# Shaping a nanobody against a Chitinophaga helix-turn-helix protein

A phenylalanine on the first helix stood out at this site, amid a largely hydrophobic surface shared with a second helix and a methionine-rich loop. The target was an HTH domain-containing protein from Chitinophaga, possibly just one domain of it, and the binder was a nanobody. All structures and binding effects here were modelled, and none has been tested experimentally.

Target: MSREIFHRIQRIDYFIRIKNTGTPAELAEKIGICERSVYLYLNIMKELGAPIKFSNSRQSYYYDEDGSFMMAFHPKCNVTTRL

Starting nanobody: QVQLQESGGGLVQAGGSLRLSCAASGNIRDILYSGWYRQAPGKEREFVASIYINGNTNYADSVKGRFTISRDNAKNTVYLQMNSLKPEDTAVYYCAVLVVYRDNPSLASVYWGQGTQVTVSS

Predicted starting complex, target first:
Amino acid sequence: MSREIFHRIQRIDYFIRIKNTGTPAELAEKIGICERSVYLYLNIMKELGAPIKFSNSRQSYYYDEDGSFMMAFHPKCNVTTRL
Amino acid sequence: QVQLQESGGGLVQAGGSLRLSCAASGNIRDILYSGWYRQAPGKEREFVASIYINGNTNYADSVKGRFTISRDNAKNTVYLQMNSLKPEDTAVYYCAVLVVYRDNPSLASVYWGQGTQVTVSS
Repeated sequence: MSREIFHRIQRIDYFIRIKNTGTPAELAEKIGICERSVYLYLNIMKELGAPIKFSNSRQSYYYDEDGSFMMAFHPKCNVTTRL
Repeated sequence: QVQLQESGGGLVQAGGSLRLSCAASGNIRDILYSGWYRQAPGKEREFVASIYINGNTNYADSVKGRFTISRDNAKNTVYLQMNSLKPEDTAVYYCAVLVVYRDNPSLASVYWGQGTQVTVSS
């Protein structure tokens, strides 16, 4: 249960970072949760400082600016370079 | 249903150290996230450090190498060890925790401490 909430927030963060969430209903389907829970998780992230906005033209949530949001993970061993 | 008790702030000279504590009590099954934020007069609140339930940590660039976040899960307490303090670290420091409730573990909420003043004199 607790691990699932943590993993869902991590997945939402990922989709926001790459600007591929879709609408709230589409994001709910991607995560496998109800739409109400999407709003719950987005509100948690915003309260913790995430600069989340929604783009009608992209049909996606996105971060308004980079930098100070701590929910962005920085892998200790440079995992992103393997791509 | 959840109370946070912050402690450890105060006045210290540049180069000194302080250790902040944030103890959570109440209806807590798990703490998924604990973080420290700070706000200096006339500035926006900024992220300082965080620790996740999986043990991963993150730090703001301005504090990396000087500050260390840690936790004691048995006490539901998160700590911020602040070394090599500079006048620029002067701020009110806030803890924030993401709590999963004991009696309804499908629910989670963010709780904020009241803030503790840290003042670093030159």

Numbering runs sequentially along each chain, not by an antibody scheme. Every replacement was made in the binder, on the running best.

## Round 1: aspartate in place of Thr57, isoleucine in place of Val110

Thr57 in CDR2 grazed the target's Lys76, while Val110 in CDR3 sat against its Ile44, Glu47 and Leu48. In sum, predicted binding went down. No reliable pose emerged, leaving the cause unclear.

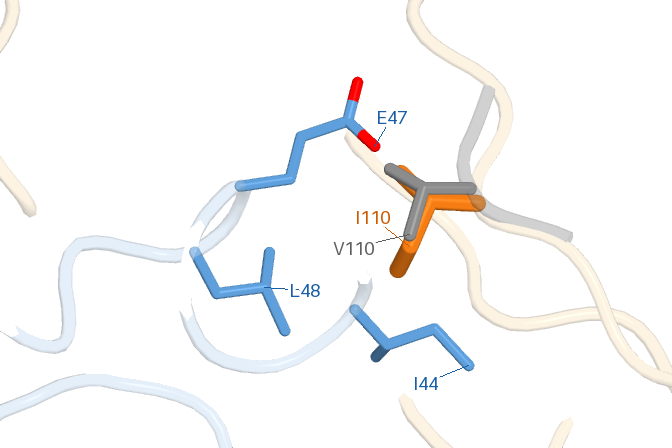
Isoleucine in place of Val110 by target Ile44, Glu47 and Leu48, with the old side chain gray, the new orange and target residues blue. Each close-up shows one of several predicted models, with close polar atoms joined by dashes; only those that persist from model to model count as bonds in the text.

## Round 2: phenylalanine in place of Tyr33, tyrosine in place of Ile53, phenylalanine in place of Asn54

Tyr33 in CDR1 lay against the target's Leu48 and Met71; both CDR2 residues touched only its Phe6. The replacements left the nanobody a stronger predicted binder, and it became the running best.

Phe33 kept both contacts. Tyr53 additionally reached the target's Ser2 and Arg3, and Phe54 its Arg3 and His7. The broad rings probably covered more of the first helix, though no replacement could be credited alone.

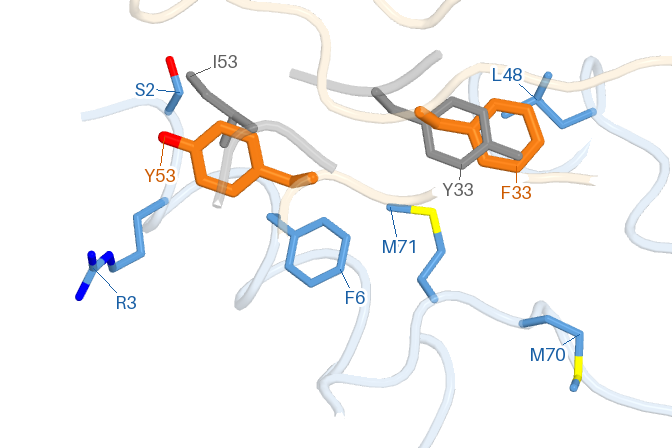
Phenylalanine in place of Tyr33 and tyrosine in place of Ile53, with target Ser2, Arg3, Phe6, Leu48 and Met71.

## Round 3: isoleucine in place of Tyr53, aspartate in place of Phe54

Together these rings covered the target's Ser2, Arg3, Phe6 and His7. The modelled interface was plausibly less stable afterwards. Ile53 retained only Arg3, Asp54 found no lasting partner, and the binder's Leu32 lost contact with Phe6. A small carboxylate was probably a poor cover for this aromatic patch.

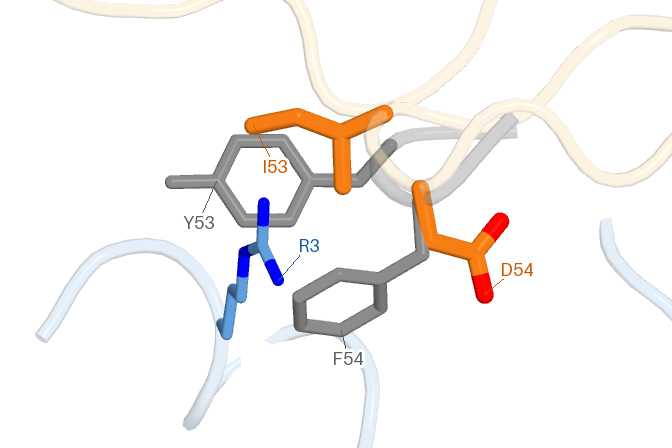
Isoleucine in place of Tyr53 and aspartate in place of Phe54 near target Arg3, the old binder overlaid on the new pose.

## Round 4: serine in place of Asp30, threonine in place of Asn56

Asp30 in CDR1 hydrogen-bonded to the target's Ser2; Asn56 in CDR2 brushed its Phe73 and His74. The variant showed far poorer predicted binding. It could not be placed confidently, so a weakened link to Ser2 was only a guess.

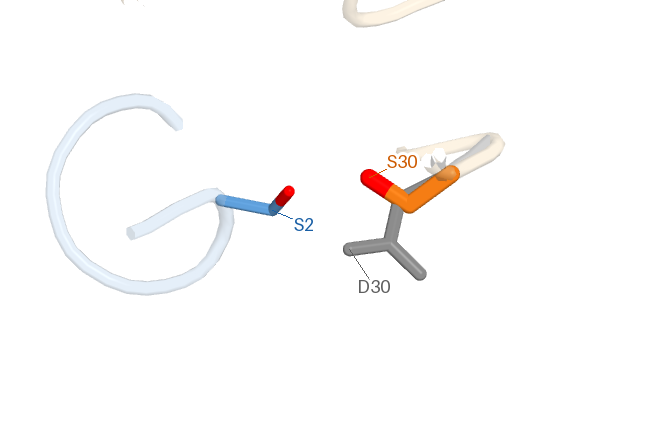
Serine in place of Asp30 near target Ser2, the variant overlaid on the earlier pose.

## Round 5: tryptophan in place of Tyr52, glutamate in place of Leu107

Tyr52 in CDR2 contacted the target's Phe6, Met70 and Met71 and hydrogen-bonded to the Met70 backbone. Leu107 in CDR3 had no consistent partner. The computed call was better, and both replacements were carried forward.

Trp52 kept Phe6 and Met70 and gained Phe69, giving up the hydrogen bond and Met71, which the binder's Phe33 also lost. Glu107 only skimmed the target's Ile5. The larger ring bridging helix and loop seemed the likelier cause, but was never tested alone.

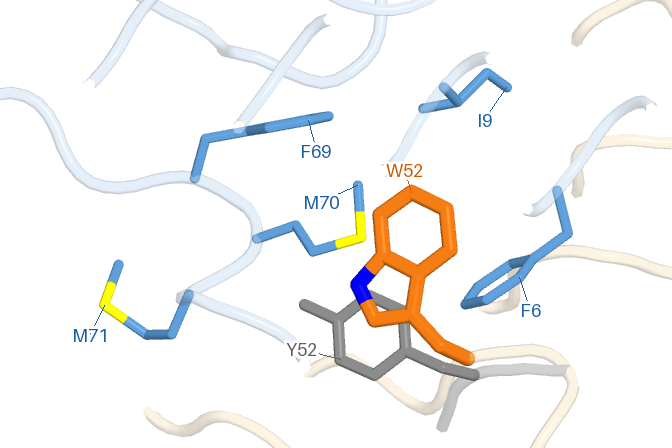
Tryptophan in place of Tyr52, with target Phe6, Ile9, Phe69, Met70 and Met71.

## Round 6: isoleucine in place of Phe54, serine in place of Val110

Phe54 spanned the target's Arg3, Phe6 and His7, and Val110 its Ile44, Glu47 and Leu48. Predicted affinity trailed far behind the running best.

Ile54 held only Phe6. Ser110 hydrogen-bonded to Glu47 but lost Ile44, while the binder's framework Trp112 lost its hydrogen bond and packing with Glu47. One new polar contact apparently could not repay those losses.

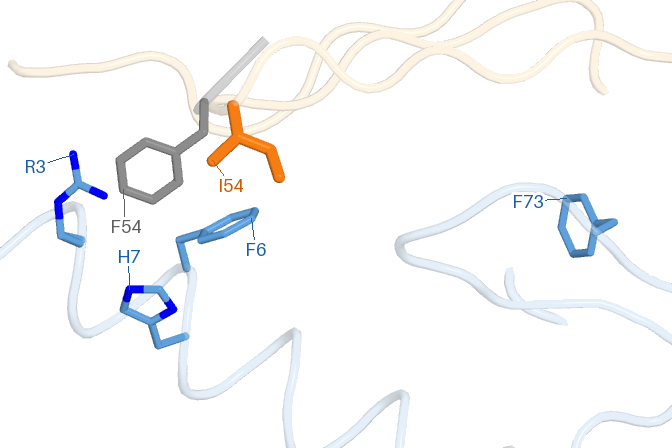
Isoleucine in place of Phe54, with target Arg3, Phe6, His7 and Phe73.

## Round 7: glycine in place of Tyr53, leucine in place of Phe54, methionine in place of Leu98

The rings shared the target's Arg3 and Phe6, Phe54 adding His7; Leu98 in CDR3 touched its Ile44. Overall, computed binding fell sharply.

Gly53 made no stable contact and Leu54 kept only Phe6. Met98 added the target's Ile9 and the binder's Trp52 reached Met71, but uncovering the first helix probably outweighed both.

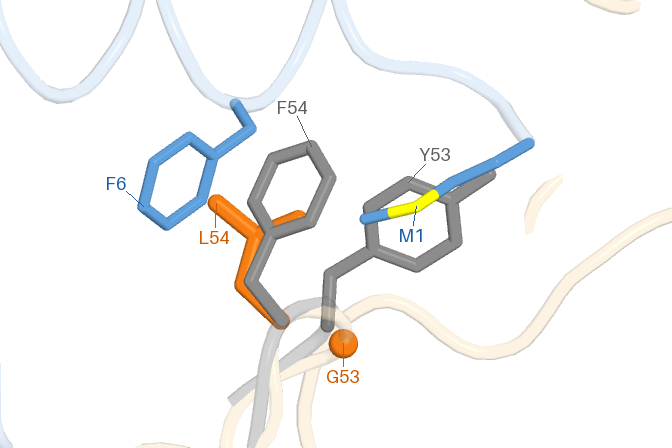
Glycine in place of Tyr53 and leucine in place of Phe54 near target Met1 and Phe6, the old binder overlaid on the new pose.

## Round 8: asparagine in place of Asp30, isoleucine in place of Val110

Asp30 bonded to the target's Ser2, and Val110 rested on its second helix. This pair left a much weaker predicted binder.

Both new residues kept the old contacts, and only the packing of binder Val100 on target Ile5 disappeared, which hardly explained the drop. Lost charge or extra bulk may have mattered.

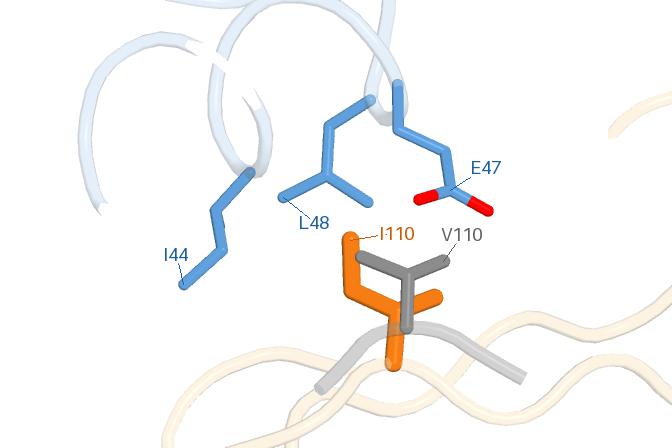
Isoleucine in place of Val110, with target Ile44, Glu47 and Leu48.

## Round 9: arginine in place of Leu98, asparagine in place of Val100

In CDR3, Leu98 met the target's Ile44, and Val100 its Ser2 and Ile5. The predicted interface was plausibly far less stable. No dependable pose was found, though burying a charge beside Ile44 would likely be costly.

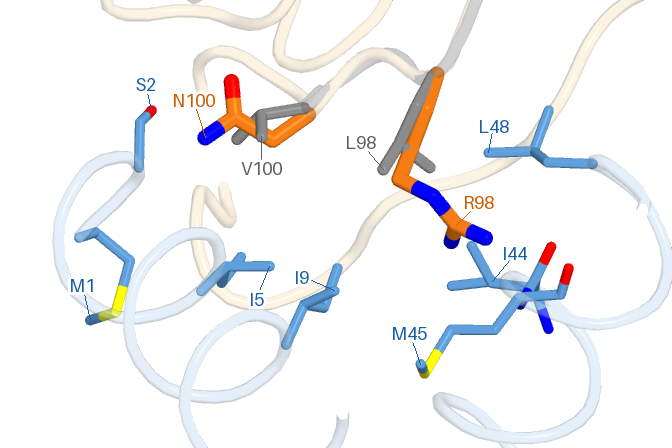
Arginine in place of Leu98 and asparagine in place of Val100 near target Ser2, Ile5 and Ile44, the variant overlaid on the earlier pose.

## Round 10: aspartate in place of Asn58, tyrosine in place of Pro105

Asn58 in CDR2 lightly touched the target's Met70 and Met71; Pro105 in CDR3 leaned on its Met1. The variant showed poorer modelled binding.

Asp58 hydrogen-bonded to the target's His74 and Tyr105 kept Met1, but the binder's Val100 lost Ser2. Removing proline may have loosened CDR3.

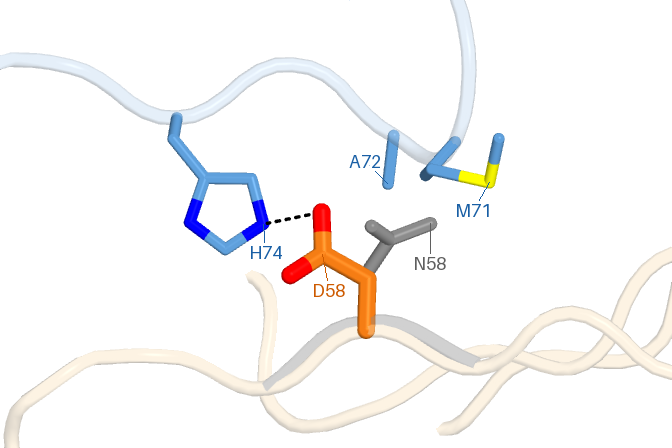
Aspartate in place of Asn58 near target Met71, Ala72 and His74, the old binder overlaid on the new pose.

## Round 11: lysine in place of Leu32, leucine in place of Phe54

Leu32 in CDR1 covered the target's Ser2 and Ile5, and Phe54 its Arg3, Phe6 and His7. The prediction came out worse.

Lys32 kept only Ile5, and Leu54 only Phe6. The pose shifted: binder Asp30 left Ser2 and Tyr53 left Arg3, while CDR3 gained the target's Leu40, Tyr41 and Leu48. Those gains apparently did not compensate for the first helix.

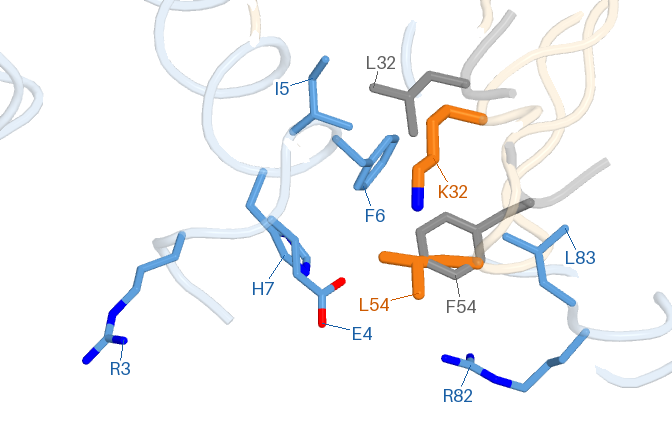
Lysine in place of Leu32 and leucine in place of Phe54, with target Arg3, Ile5, Phe6 and His7.

## Round 12: asparagine in place of Arg29, histidine in place of Val100

Arg29 in CDR1 grazed the target's Ser2; Val100 touched Ser2 and Ile5. Predicted affinity roughly equalled that of the running best, which was retained.

Both new residues hydrogen-bonded to Ser2, and His100 kept Ile5 and added Met1. The binder's Trp52 also reached target Met71. Perhaps the new bonds merely replaced bonds to water.

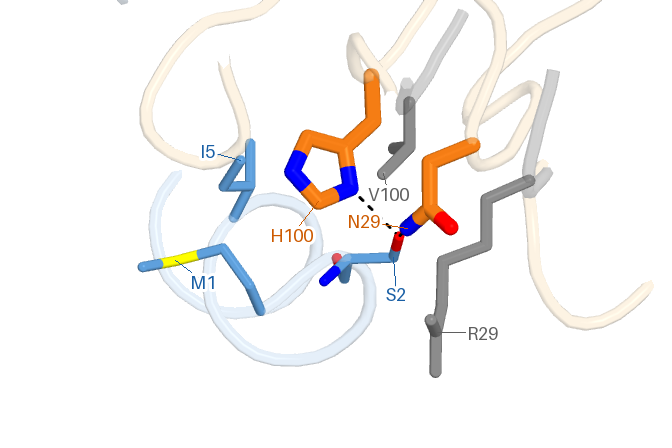
Asparagine in place of Arg29 and histidine in place of Val100, with target Met1, Ser2 and Ile5.

## Round 13: asparagine in place of Trp52, isoleucine in place of Asn56, glycine in place of Glu107

Trp52 joined the target's Phe6, Phe69 and Met70, Asn56 lay on its Phe73, and Glu107 brushed its Ile5. Taken together, predicted binding moved downward.

Asn52 touched Phe6 and Met71, while Ile56 and Gly107 had no lasting contacts. The binder's Phe33 regained Met71, but Phe54 lost Arg3. Asparagine was probably too small to fill the tryptophan's space.

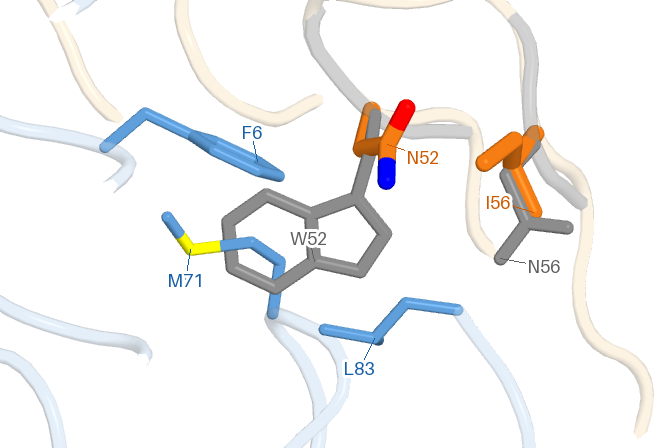
Asparagine in place of Trp52 and isoleucine in place of Asn56 near target Phe6 and Met71, the old binder overlaid on the new pose.

## Round 14: tryptophan in place of Tyr53, aspartate in place of Asn56, threonine in place of Glu107

Tyr53 contacted the target's Arg3 and Phe6, Asn56 its Phe73, and Glu107, faintly, its Ile5. These changes left a far weaker binder in the model.

Trp53 lost Phe6, Asp56 kept Phe73, and Thr107 skimmed Ile5 and Leu40. The binder's Phe54 lost Arg3 and Val100 lost Ile5, suggesting that the bulkier ring disturbed the fit.

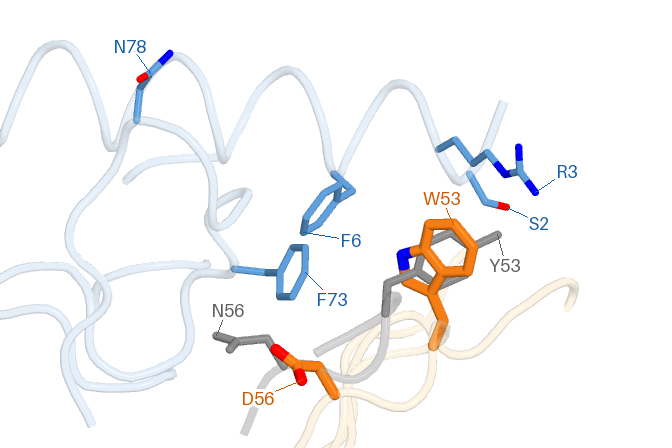
Tryptophan in place of Tyr53 and aspartate in place of Asn56, with target Arg3, Phe6 and Phe73.

## Round 15: valine in place of Asn58, alanine in place of Val110

Asn58 skirted the target's Met70 and Met71; Val110 engaged its Ile44, Glu47 and Leu48. The computed interface was plausibly less stable.

The pose moved, Val58 merely brushed Met70, and Ala110 kept only Leu48. A lone methyl was probably too short to span the helix.

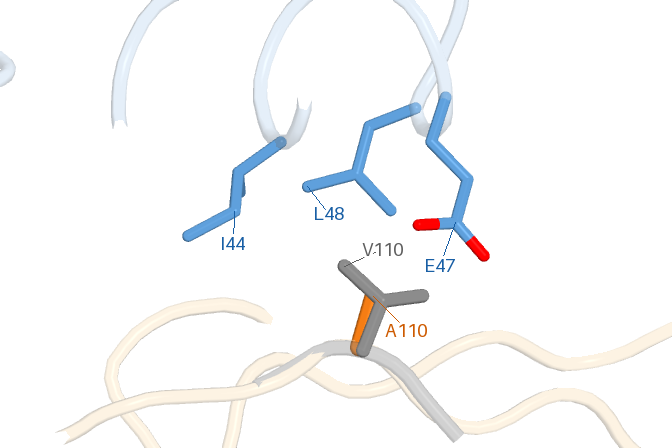
Alanine in place of Val110, with target Ile44, Glu47 and Leu48.

## Round 16: leucine in place of Phe33, alanine in place of Val100, aspartate in place of Ser106

Phe33 touched the target's Leu48, Val100 its Ser2 and Ile5, and Ser106 in CDR3 grazed its Met1 and Ile5. The variant showed much poorer predicted binding.

In a shifted pose, Asp106 formed a salt bridge with the target's Arg8 and a backbone hydrogen bond to its Tyr41. However, Leu33 traded Leu48 for Met71, Ala100 hardly reached Ser2, and the binder's Tyr53 lost Arg3 and Phe6. The lost packing probably dominated.

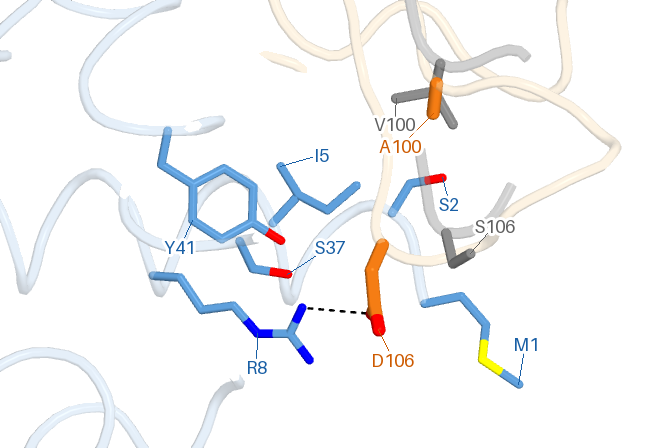
Alanine in place of Val100 and aspartate in place of Ser106, with target Ser2, Ile5, Arg8 and Tyr41.

## The overall best and what the target favored

The round 5 design, carrying Phe33, Trp52, Tyr53, Phe54 and Glu107, finished best. It was predicted to bind far better than the start, with a moderately confident interface.

Final nanobody: QVQLQESGGGLVQAGGSLRLSCAASGNIRDILFSGWYRQAPGKEREFVASIWYFGNTNYADSVKGRFTISRDNAKNTVYLQMNSLKPEDTAVYYCAVLVVYRDNPSEASVYWGQGTQVTVSS

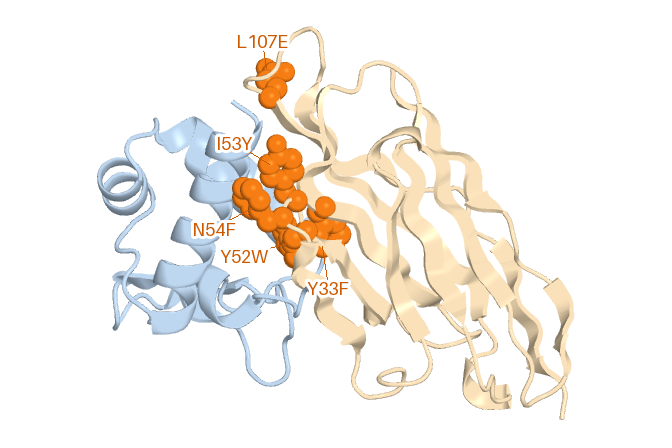
The final complex, target pale blue and binder pale orange, with side chains differing from the start as orange spheres.

Because replacements always came in groups, individual preferences remained inferences. The predictions favored aromatic side chains around the target's Phe6: binder Trp52 reaching Phe69 and Met70, Tyr53 on Arg3, and Phe54 extending to His7. Along the second helix they favored binder Phe33, Leu98 and a valine-sized residue at 110 against Ile44 and Leu48, with framework Tyr37 and Trp112 hydrogen-bonding to the Leu48 backbone and Glu47, respectively. Near the target's Ser2 and Ile5, they favored binder Asp30, Leu32, and valine or histidine at 100.

The predictions argued against shrinking the CDR2 rings, enlarging Tyr53, putting charges at hydrophobic positions, and trading packing for a new hydrogen bond or salt bridge.